# Reading the interface of a minibinder for a bacterial response regulator

The starting design is a 72-residue minibinder that sets three helices against its target, a response regulator transcription factor from Bacteroidota (the sequence may cover just one domain). All the structures and binding effects described here are predictions, and none has been measured.

Target sequence: MNSKYHLLIVDENPYVADILIQTLKADFHITVANTGHDAARLLIQGNRFDCVLTELNLSVFSGLELTKLIRMSKLIFQTPIIVLSNAPDSNTRIECLEQGVDSYISKPFNPLEVKAKIHAILRRTAPAKEESPEQKSSHLPSEDKPSWQPKSRILSMLLRGYLVAQSA

Starting design: NDDDLDDDDKLIAALRGLFKKADKGEYATDEDFNKVWKLAVRATGKSISKSYFAGLLKWLGINVPEEMFYLQ

This is the structural model for those sequences.
Amino acid sequence: MNSKYHLLIVDENPYVADILIQTLKADFHITVANTGHDAARLLIQGNRFDCVLTELNLSVFSGLELTKLIRMSKLIFQTPIIVLSNAPDSNTRIECLEQGVDSYISKPFNPLEVKAKIHAILRRTAPAKEESPEQKSSHLPSEDKPSWQPKSRILSMLLRGYLVAQSA
Amino acid sequence: NDDDLDDDDKLIAALRGLFKKADKGEYATDEDFNKVWKLAVRATGKSISKSYFAGLLKWLGINVPEEMFYLQ
């Protein structure tokens, strides 16, 4: 890694994506997914990101479904997730936090505050300048986060998204 | 350890193999497809047709030969 952290930005609005790229590209390597489908594909492919910045209101796969996808995968479940969305109601915000969203930023946003939040989260959740090899090499042999054990939540989401895409 | 992975983790690992092939411009073989399809059926407990599953894989960006869409 060229000492830059790698961000995934998920937003269907090209103007929002452009503002974030212009603000953040000096500090971060950036990948943009313009749909929830593209974001899900990137995550399933095994791409690893140091932080994910996502809108909630995405076609096919919502930002909440992307959060669930990340949290259900043992290889990437610790990835910091920031939601950047129009001021969601309290119930939506509570659900996102319960599903593992680390922070919210309401639109309209100050790009410098977005950058500061990303840096703050990375200081807190990615402690290893040396890539935390102990956490990676000490793969958790634990039974998965067992509070929920539904059959194949990831495949169920993918099938639902595929069904939605066919209906369009 | 494979015994410690749940069905979702096994499915994702198998899909990653197919994505590597797609990145090289290669197509899934019958063996590749059947392995992933069996994992998907086991993970859901559902009878997912091979033709429907091929559509899902193509939608995800995996190169799937046309004949896979007509399998039983």
């Amino acid at each position: 890694m060229n000492s830059k952290y790698h961000l995934l930005i998920v937003d269907e609005n090209p103007y929002v994506a452009d503002i974030l790229i212009q603000t953040l590209k000096a500090d971060f390597h950036i990948t943009v997914a313009n749909t929830g489908h593209d974001a899900a594909r990137l995550l399933i492919q095994g791409n690893r990101f140091d932080c994910v910045l996502t809108e909630l209101n995405l076609s096919v796969f919502s930002g909440l479904e992307l959060t669930k996808l990340i949290r259900m995968s043992k290889l990437i479940f610790q990835t910091p997730i920031i939601v950047l969305s129009n001021a969601p109601d309290s119930n939506t915000r509570i659900e996102c936090l319960e599903q593992g969203v680390d922070s919210y930023i309401s639109k309209p946003f100050n790009p410098l505050e977005v950058k500061a939040k990303i840096h703050a989260i990375l200081r807190r959740t990615a402690p290893a300048k040396e890539e935390s090899p102990e956490q990676k090499s000490s793969h958790l042999p634990s039974e998965d986060k067992p509070s929920w054990q539904p059959k194949s939540r990831i495949l169920s989401m993918l099938l639902r998204g595929y069904l939605v895409a066919q209906s369009a | 350890n494979d015994d410690d992975l749940d069905d979702d983790d096994k499915l994702i690992a198998a899909l990653r193999g197919l994505f590597k092939k797609a990145d090289k411009g290669e197509y899934a073989t019958d063996e590749d497809f059947n392995k992933v399809w069996k994992l998907a059926v086991r993970a859901t407990g559902k009878s997912i047709s091979k033709s429907y599953f091929a559509g899902l894989l193509k939608w995800l960006g995996i190169n799937v030969p046309e004949e896979m869409f007509y399998l039983q």

The binder's first helix spans two parts of the target: Asp8 hydrogen-bonds to the target segment from Ser152 to Ile154, while Leu15, Arg16 and Phe19 gather around target Ile44. The second helix brings Ala43 and Thr44 up to target Ser152 and Leu155. On the third, Tyr52, Leu56, Trp59 and Leu60 line a largely hydrophobic target surface that includes Leu158, Leu159 and Tyr162.

Each round makes one replacement in the template, meaning the best design so far, and is judged against it.

Round 1. G55L, in the third helix, is predicted to impair binding severely. The binder's Gly55 only grazes target Tyr162, and with leucine there the model finds no reliable way to seat the binder. One possible reason is that the helix needs the clearance a glycine provides. The starting design remains the template.

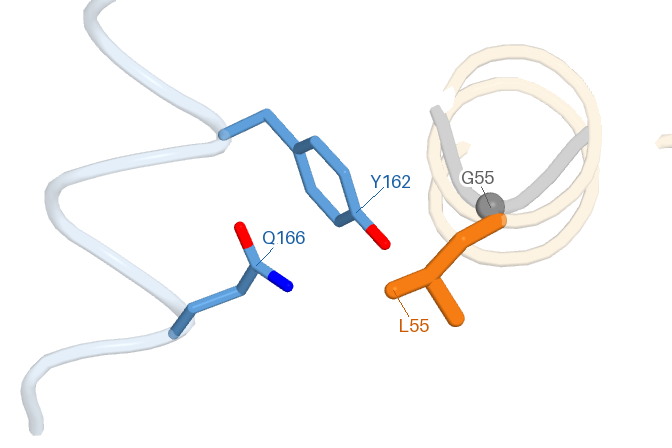
G55L overlaid on the template's pose near target Tyr162 and Gln166, with the old side chain in gray, the new one in orange and target residues in blue. Here and below, any dashes link polar atoms that lie close in one sampled model; the text goes by what most predictions agree on, which may be fewer bonds.

Round 2. W59V, further along that helix, is expected to hurt badly. The binder's Trp59 rests against target His37, Val60, Phe61, Gly161, Tyr162 and Ala165, and its backbone hydrogen-bonds to His37. The valine variant has no dependable binding geometry, probably because so small a side chain cannot bridge those surfaces. Tryptophan stays.

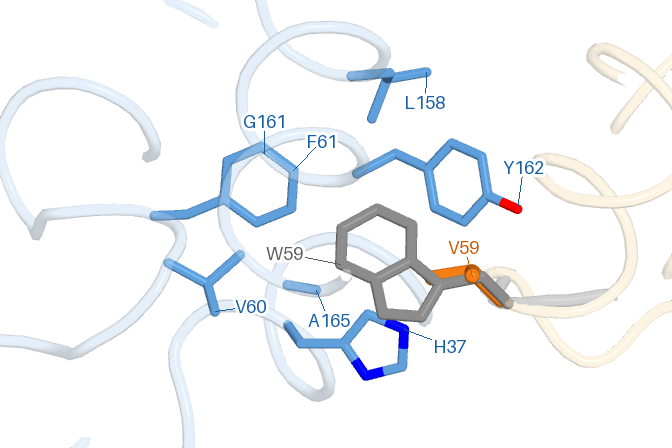
W59V overlaid on the template's pose, among target residues including His37, Phe61 and Tyr162.

Round 3. With L56F, also in the third helix, predicted affinity is higher. Phenylalanine keeps the leucine's contacts with target Leu158, Leu159 and Tyr162 and reaches Leu155 as well, so the larger ring seems to fill this hydrophobic patch better. Meanwhile, binder Leu60 shifts from target Leu158 to Ile44, and binder Asp4 loses its backbone hydrogen bond to target Lys74. L56F enters the template.

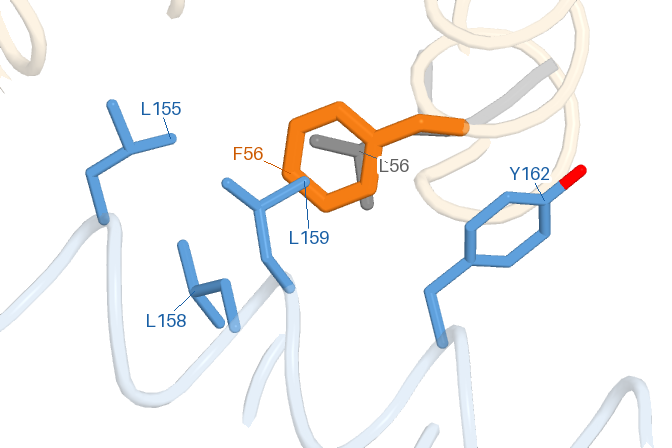
L56F with target Leu155, Leu158, Leu159 and Tyr162.

Round 4. L5D, in the binder's opening loop, leaves predicted affinity about the same. Leucine merely brushes target Lys74, and aspartate finds no lasting partner. Trading a greasy side chain for a charged one apparently matters little at this fringe of the interface. The template keeps Leu5.

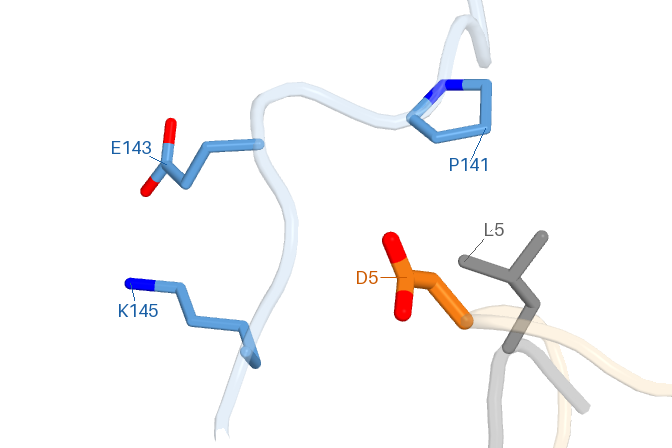
L5D with target Pro141, Glu143 and Lys145.

Round 5. G55F brings a steep fall in predicted affinity. Glycine's light touch on target Tyr162 gives way to a complex that cannot be modelled with confidence. An aromatic ring could in principle stack on tyrosine, but this result and the leucine one together suggest there is no room for bulk. Gly55 stays in the template.

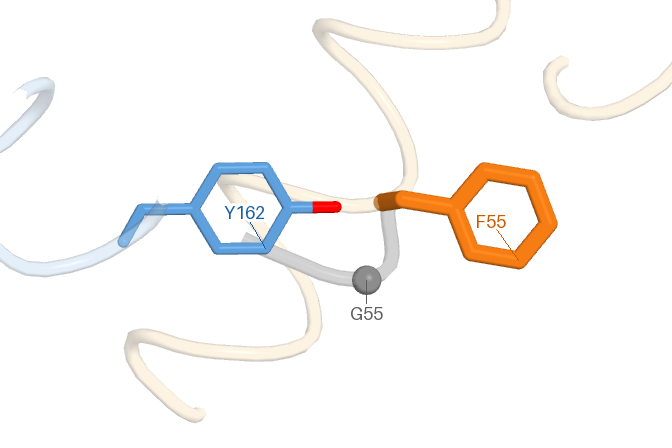
G55F beside target Tyr162.

Round 6. F19M, in the first helix, is expected to make little difference. Methionine lies against target Ile44 and Gln45 just as phenylalanine does, although binder Leu60 loses touch with Ile44. A flexible hydrophobic chain appears able to stand in for the ring, but it offers no clear advantage and is not adopted.

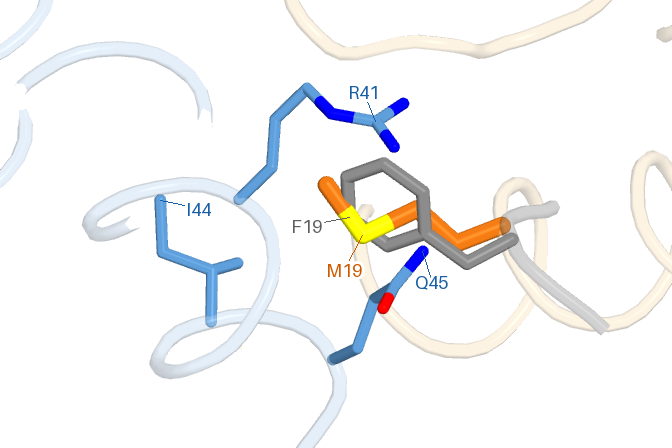
F19M with target Arg41, Ile44 and Gln45.

Round 7. T44S, in the second helix, is predicted to improve binding. Threonine sits against target Leu155, whereas serine only skims Leu155 and Pro150. Elsewhere, binder Tyr52 recovers a hydrogen bond to target Gln166 seen in the starting design. The lighter local contact does not explain the gain, though dropping a methyl group may let the helices settle more comfortably. T44S is carried forward.

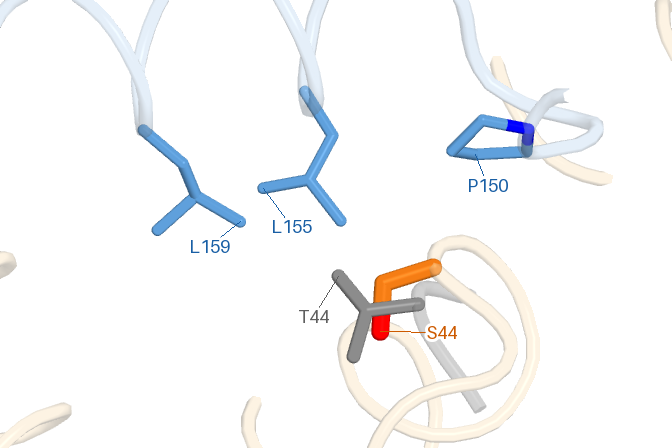
T44S with target Pro150, Leu155 and Leu159.

Round 8. Y52I, in the third helix, is expected to hurt a great deal. The binder's Tyr52 leans on target Tyr162 and hydrogen-bonds to Gln166, while the isoleucine variant cannot be placed reliably. Isoleucine has neither an aromatic ring nor a hydroxyl, and either absence could matter. The template is unchanged.

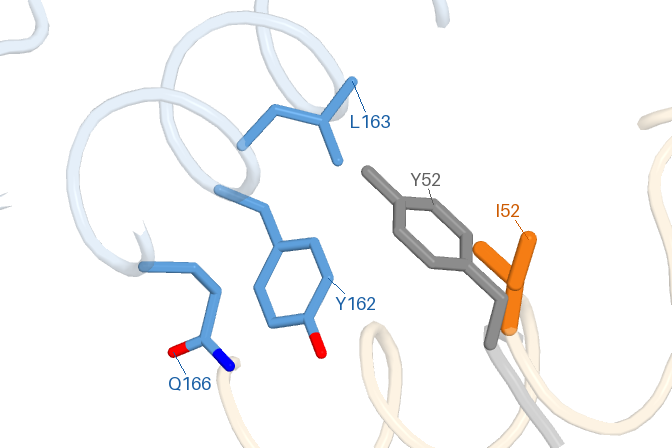
Y52I with target Tyr162, Leu163 and Gln166.

Round 9. Predicted affinity is much lower with Y52L. Leucine still contacts target Tyr162 but cannot form the hydrogen bond to Gln166, and an added contact between binder Phe19 and target Arg41 does not compensate. Taken with isoleucine, this suggests that hydrophobic contact alone is not enough here. Tyrosine is retained.

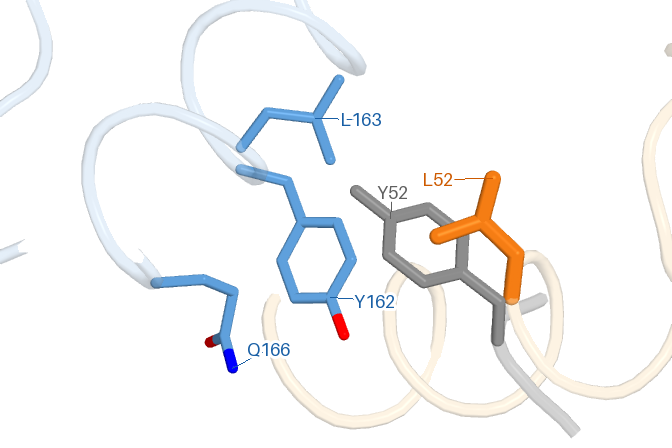
Y52L with target Tyr162, Leu163 and Gln166.

Round 10. L60V, in the third helix, is predicted to impair binding sharply. In the template, Leu60 touches target Ile44 and its backbone hydrogen-bonds to target Arg41. With valine, the binder's position becomes uncertain. Valine is shorter and branches close to the backbone, so it may both lose reach and suit the helix less well. Leucine stays.

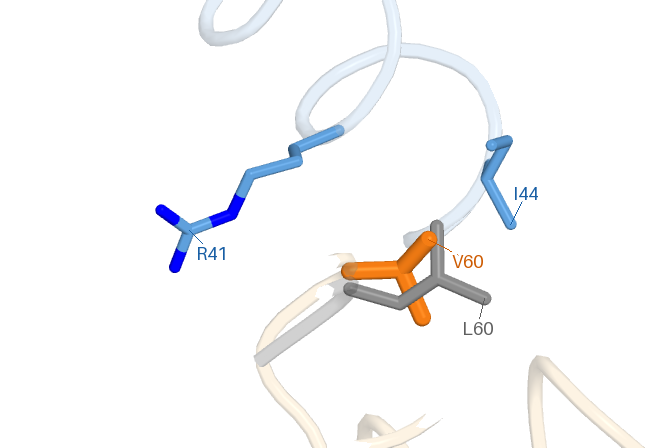
L60V with target Arg41 and Ile44.

Round 11. A43L, in the second helix, is expected to help. Alanine makes a backbone-to-backbone hydrogen bond with target Lys151, whereas leucine nestles against Ser152. Binder Asp9 also trades its salt bridge to target Lys74 for hydrogen bonds to Ser73 and the Lys74 backbone, plus contact with Leu75, while binder Leu60 leaves target Ile44. The benefit could come from the larger side chain or from this wider adjustment. A43L joins the template.

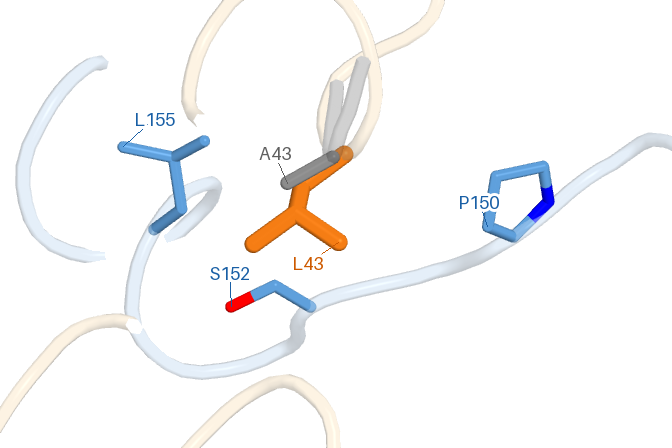
A43L with target Pro150, Ser152 and Leu155.

Round 12. F19M, now on the updated template, again has no appreciable effect on predicted binding. Methionine preserves the contacts with target Ile44 and Gln45, and binder Ala40 picks up one with target Leu155. The same result in two backgrounds suggests that this position does not need an aromatic ring. The template keeps Phe19.

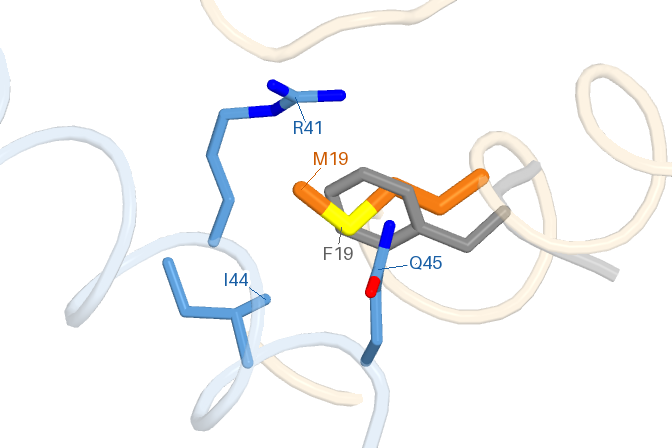
F19M in the updated template, with target Arg41, Ile44 and Gln45.

Round 13. R16K, in the first helix, lowers predicted affinity greatly. Arginine hydrogen-bonds to the backbones of target Ile44 and Leu75 and lies along Gln45, Gly46 and Leu75. Lysine scarcely reaches Gln45, and binder Asp9 and Ile12 also lose contact with target Leu75. Since the charge is unchanged, the likely missing feature is arginine's broad guanidinium group, which can bridge separate backbone carbonyls. Arginine stays.

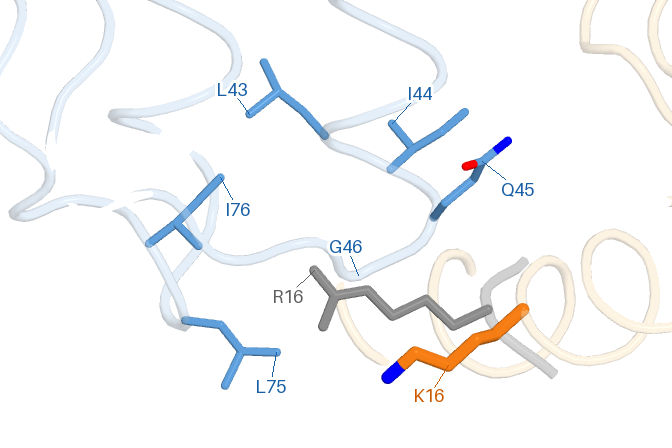
R16K among target residues including Ile44, Gln45, Gly46 and Leu75.

Round 14. L43Q is expected to hurt substantially. Like leucine, glutamine rests on target Ser152, and it even adds a backbone-to-backbone hydrogen bond there. However, binder Asp8 loses its hydrogen bonds to the backbones of target Arg153 and Ile154, and binder Asp9 gives up target Ser73 while regaining the Lys74 salt bridge. These indirect losses may outweigh the local gain. The template keeps Leu43.

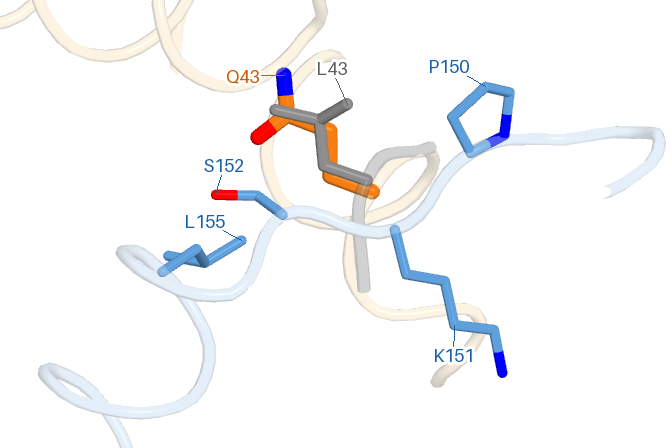
L43Q with target Pro150, Lys151, Ser152 and Leu155.

Round 15. R16I is predicted to impair binding heavily. Of arginine's partners, isoleucine keeps only target Gly46, and its side chain cannot donate hydrogen bonds. Binder Asp9 loosens its hold on target Lys74, and binder Ile12 parts from target Leu75. As with lysine, losing the bridge across the target backbone seems to unsettle neighboring contacts. The replacement is dropped.

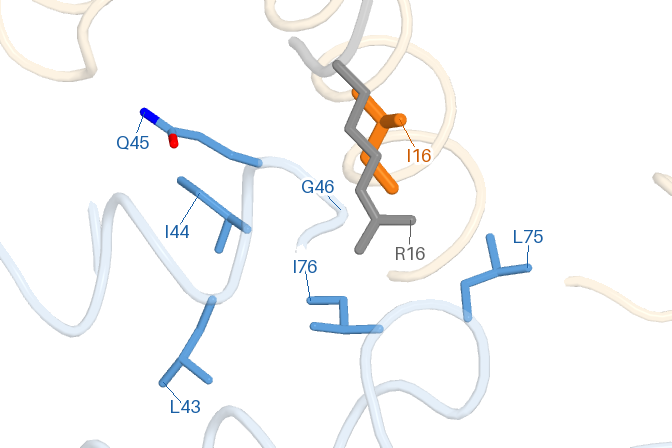
R16I among target residues including Ile44, Gln45, Gly46 and Leu75.

Round 16. With D7L, early in the first helix, predicted affinity is far lower. Aspartate only glances off target Lys151 and Ser152, and leucine has no steady partner, so direct contacts explain little. As in round 14, though, binder Asp8 loses its bonds to the target backbone and binder Asp9 loses target Ser73. Aspartate often stabilizes the start of a helix and may help position these neighbors. Asp7 remains in the template.

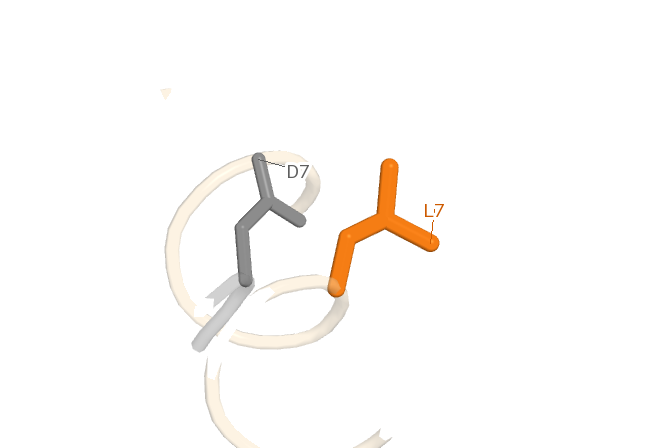
D7L with the earlier binder overlaid on the new pose and no target residue close enough to draw.

Round 17. W59Q is expected to hurt severely. The template's Trp59 spans the target surface from His37 to Val60, Phe61 and the helix bearing Tyr162, with both its side chain and its backbone hydrogen-bonded to His37. Glutamine can also donate a hydrogen bond, yet no convincing complex emerges, which points to a need for the large ring. The template is unchanged.

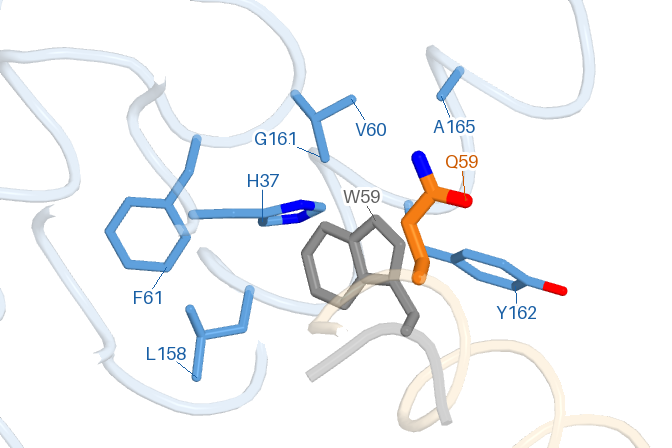
W59Q among target residues including His37, Val60, Phe61 and Tyr162.

Round 18. W59T gives a large drop in predicted affinity. In place of tryptophan's broad contact around target His37 and Tyr162, the model offers no trustworthy arrangement. Threonine, like valine and glutamine, presumably covers too little of this site. Tryptophan is kept.

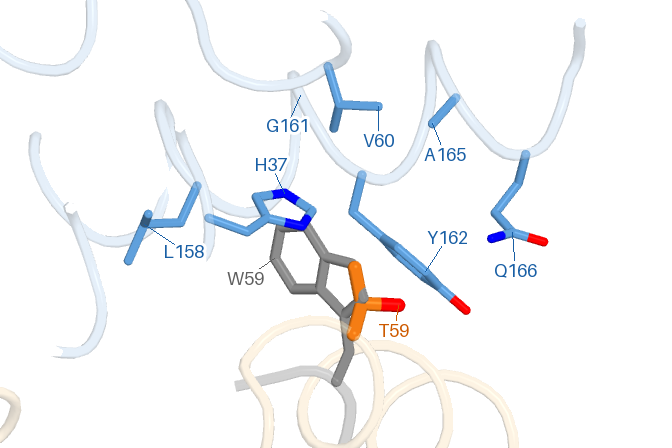
W59T among target residues including His37, Val60, Tyr162 and Ala165.

The best design overall is the template from round 11, carrying A43L, T44S and L56F. Its predicted binding is far better than that of the starting design, and its interface is modelled with confidence.

Final design: NDDDLDDDDKLIAALRGLFKKADKGEYATDEDFNKVWKLAVRLSGKSISKSYFAGFLKWLGINVPEEMFYLQ

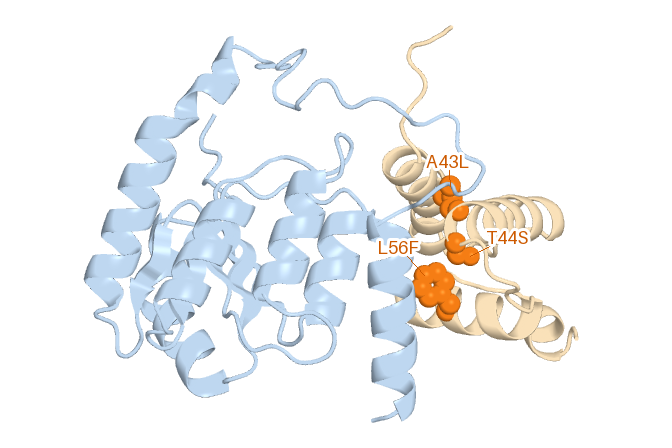
The whole final complex, with the target in pale blue, the binder in pale orange and the side chains changed by A43L, T44S and L56F as orange spheres.

For this target, the predictions favor a binder whose third helix presents an aromatic face. Trp59 bridges target His37, Phe61 and Tyr162, Phe56 covers the target's leucine patch, and Tyr52 combines ring contact with a hydrogen bond to target Gln166. Beside them, glycine is preferred to bulky residues at binder position 55, and leucine to valine at 60.

On the first helix, the favored pattern has Asp8, Asp9 and Arg16 hydrogen-bonding to the target backbone, while Leu11, Ile12 and Leu15 cover hydrophobic target residues such as Ile44 and Ile154. The second helix does best with leucine at 43 and a small serine at 44. Binder position 19 accepts phenylalanine or methionine, and position 5 leucine or aspartate. The predictions argue against shrinking the binder's Trp59, making Tyr52 aliphatic, putting glutamine at 43 or leucine at 7, and exchanging Arg16 even for the similarly charged lysine.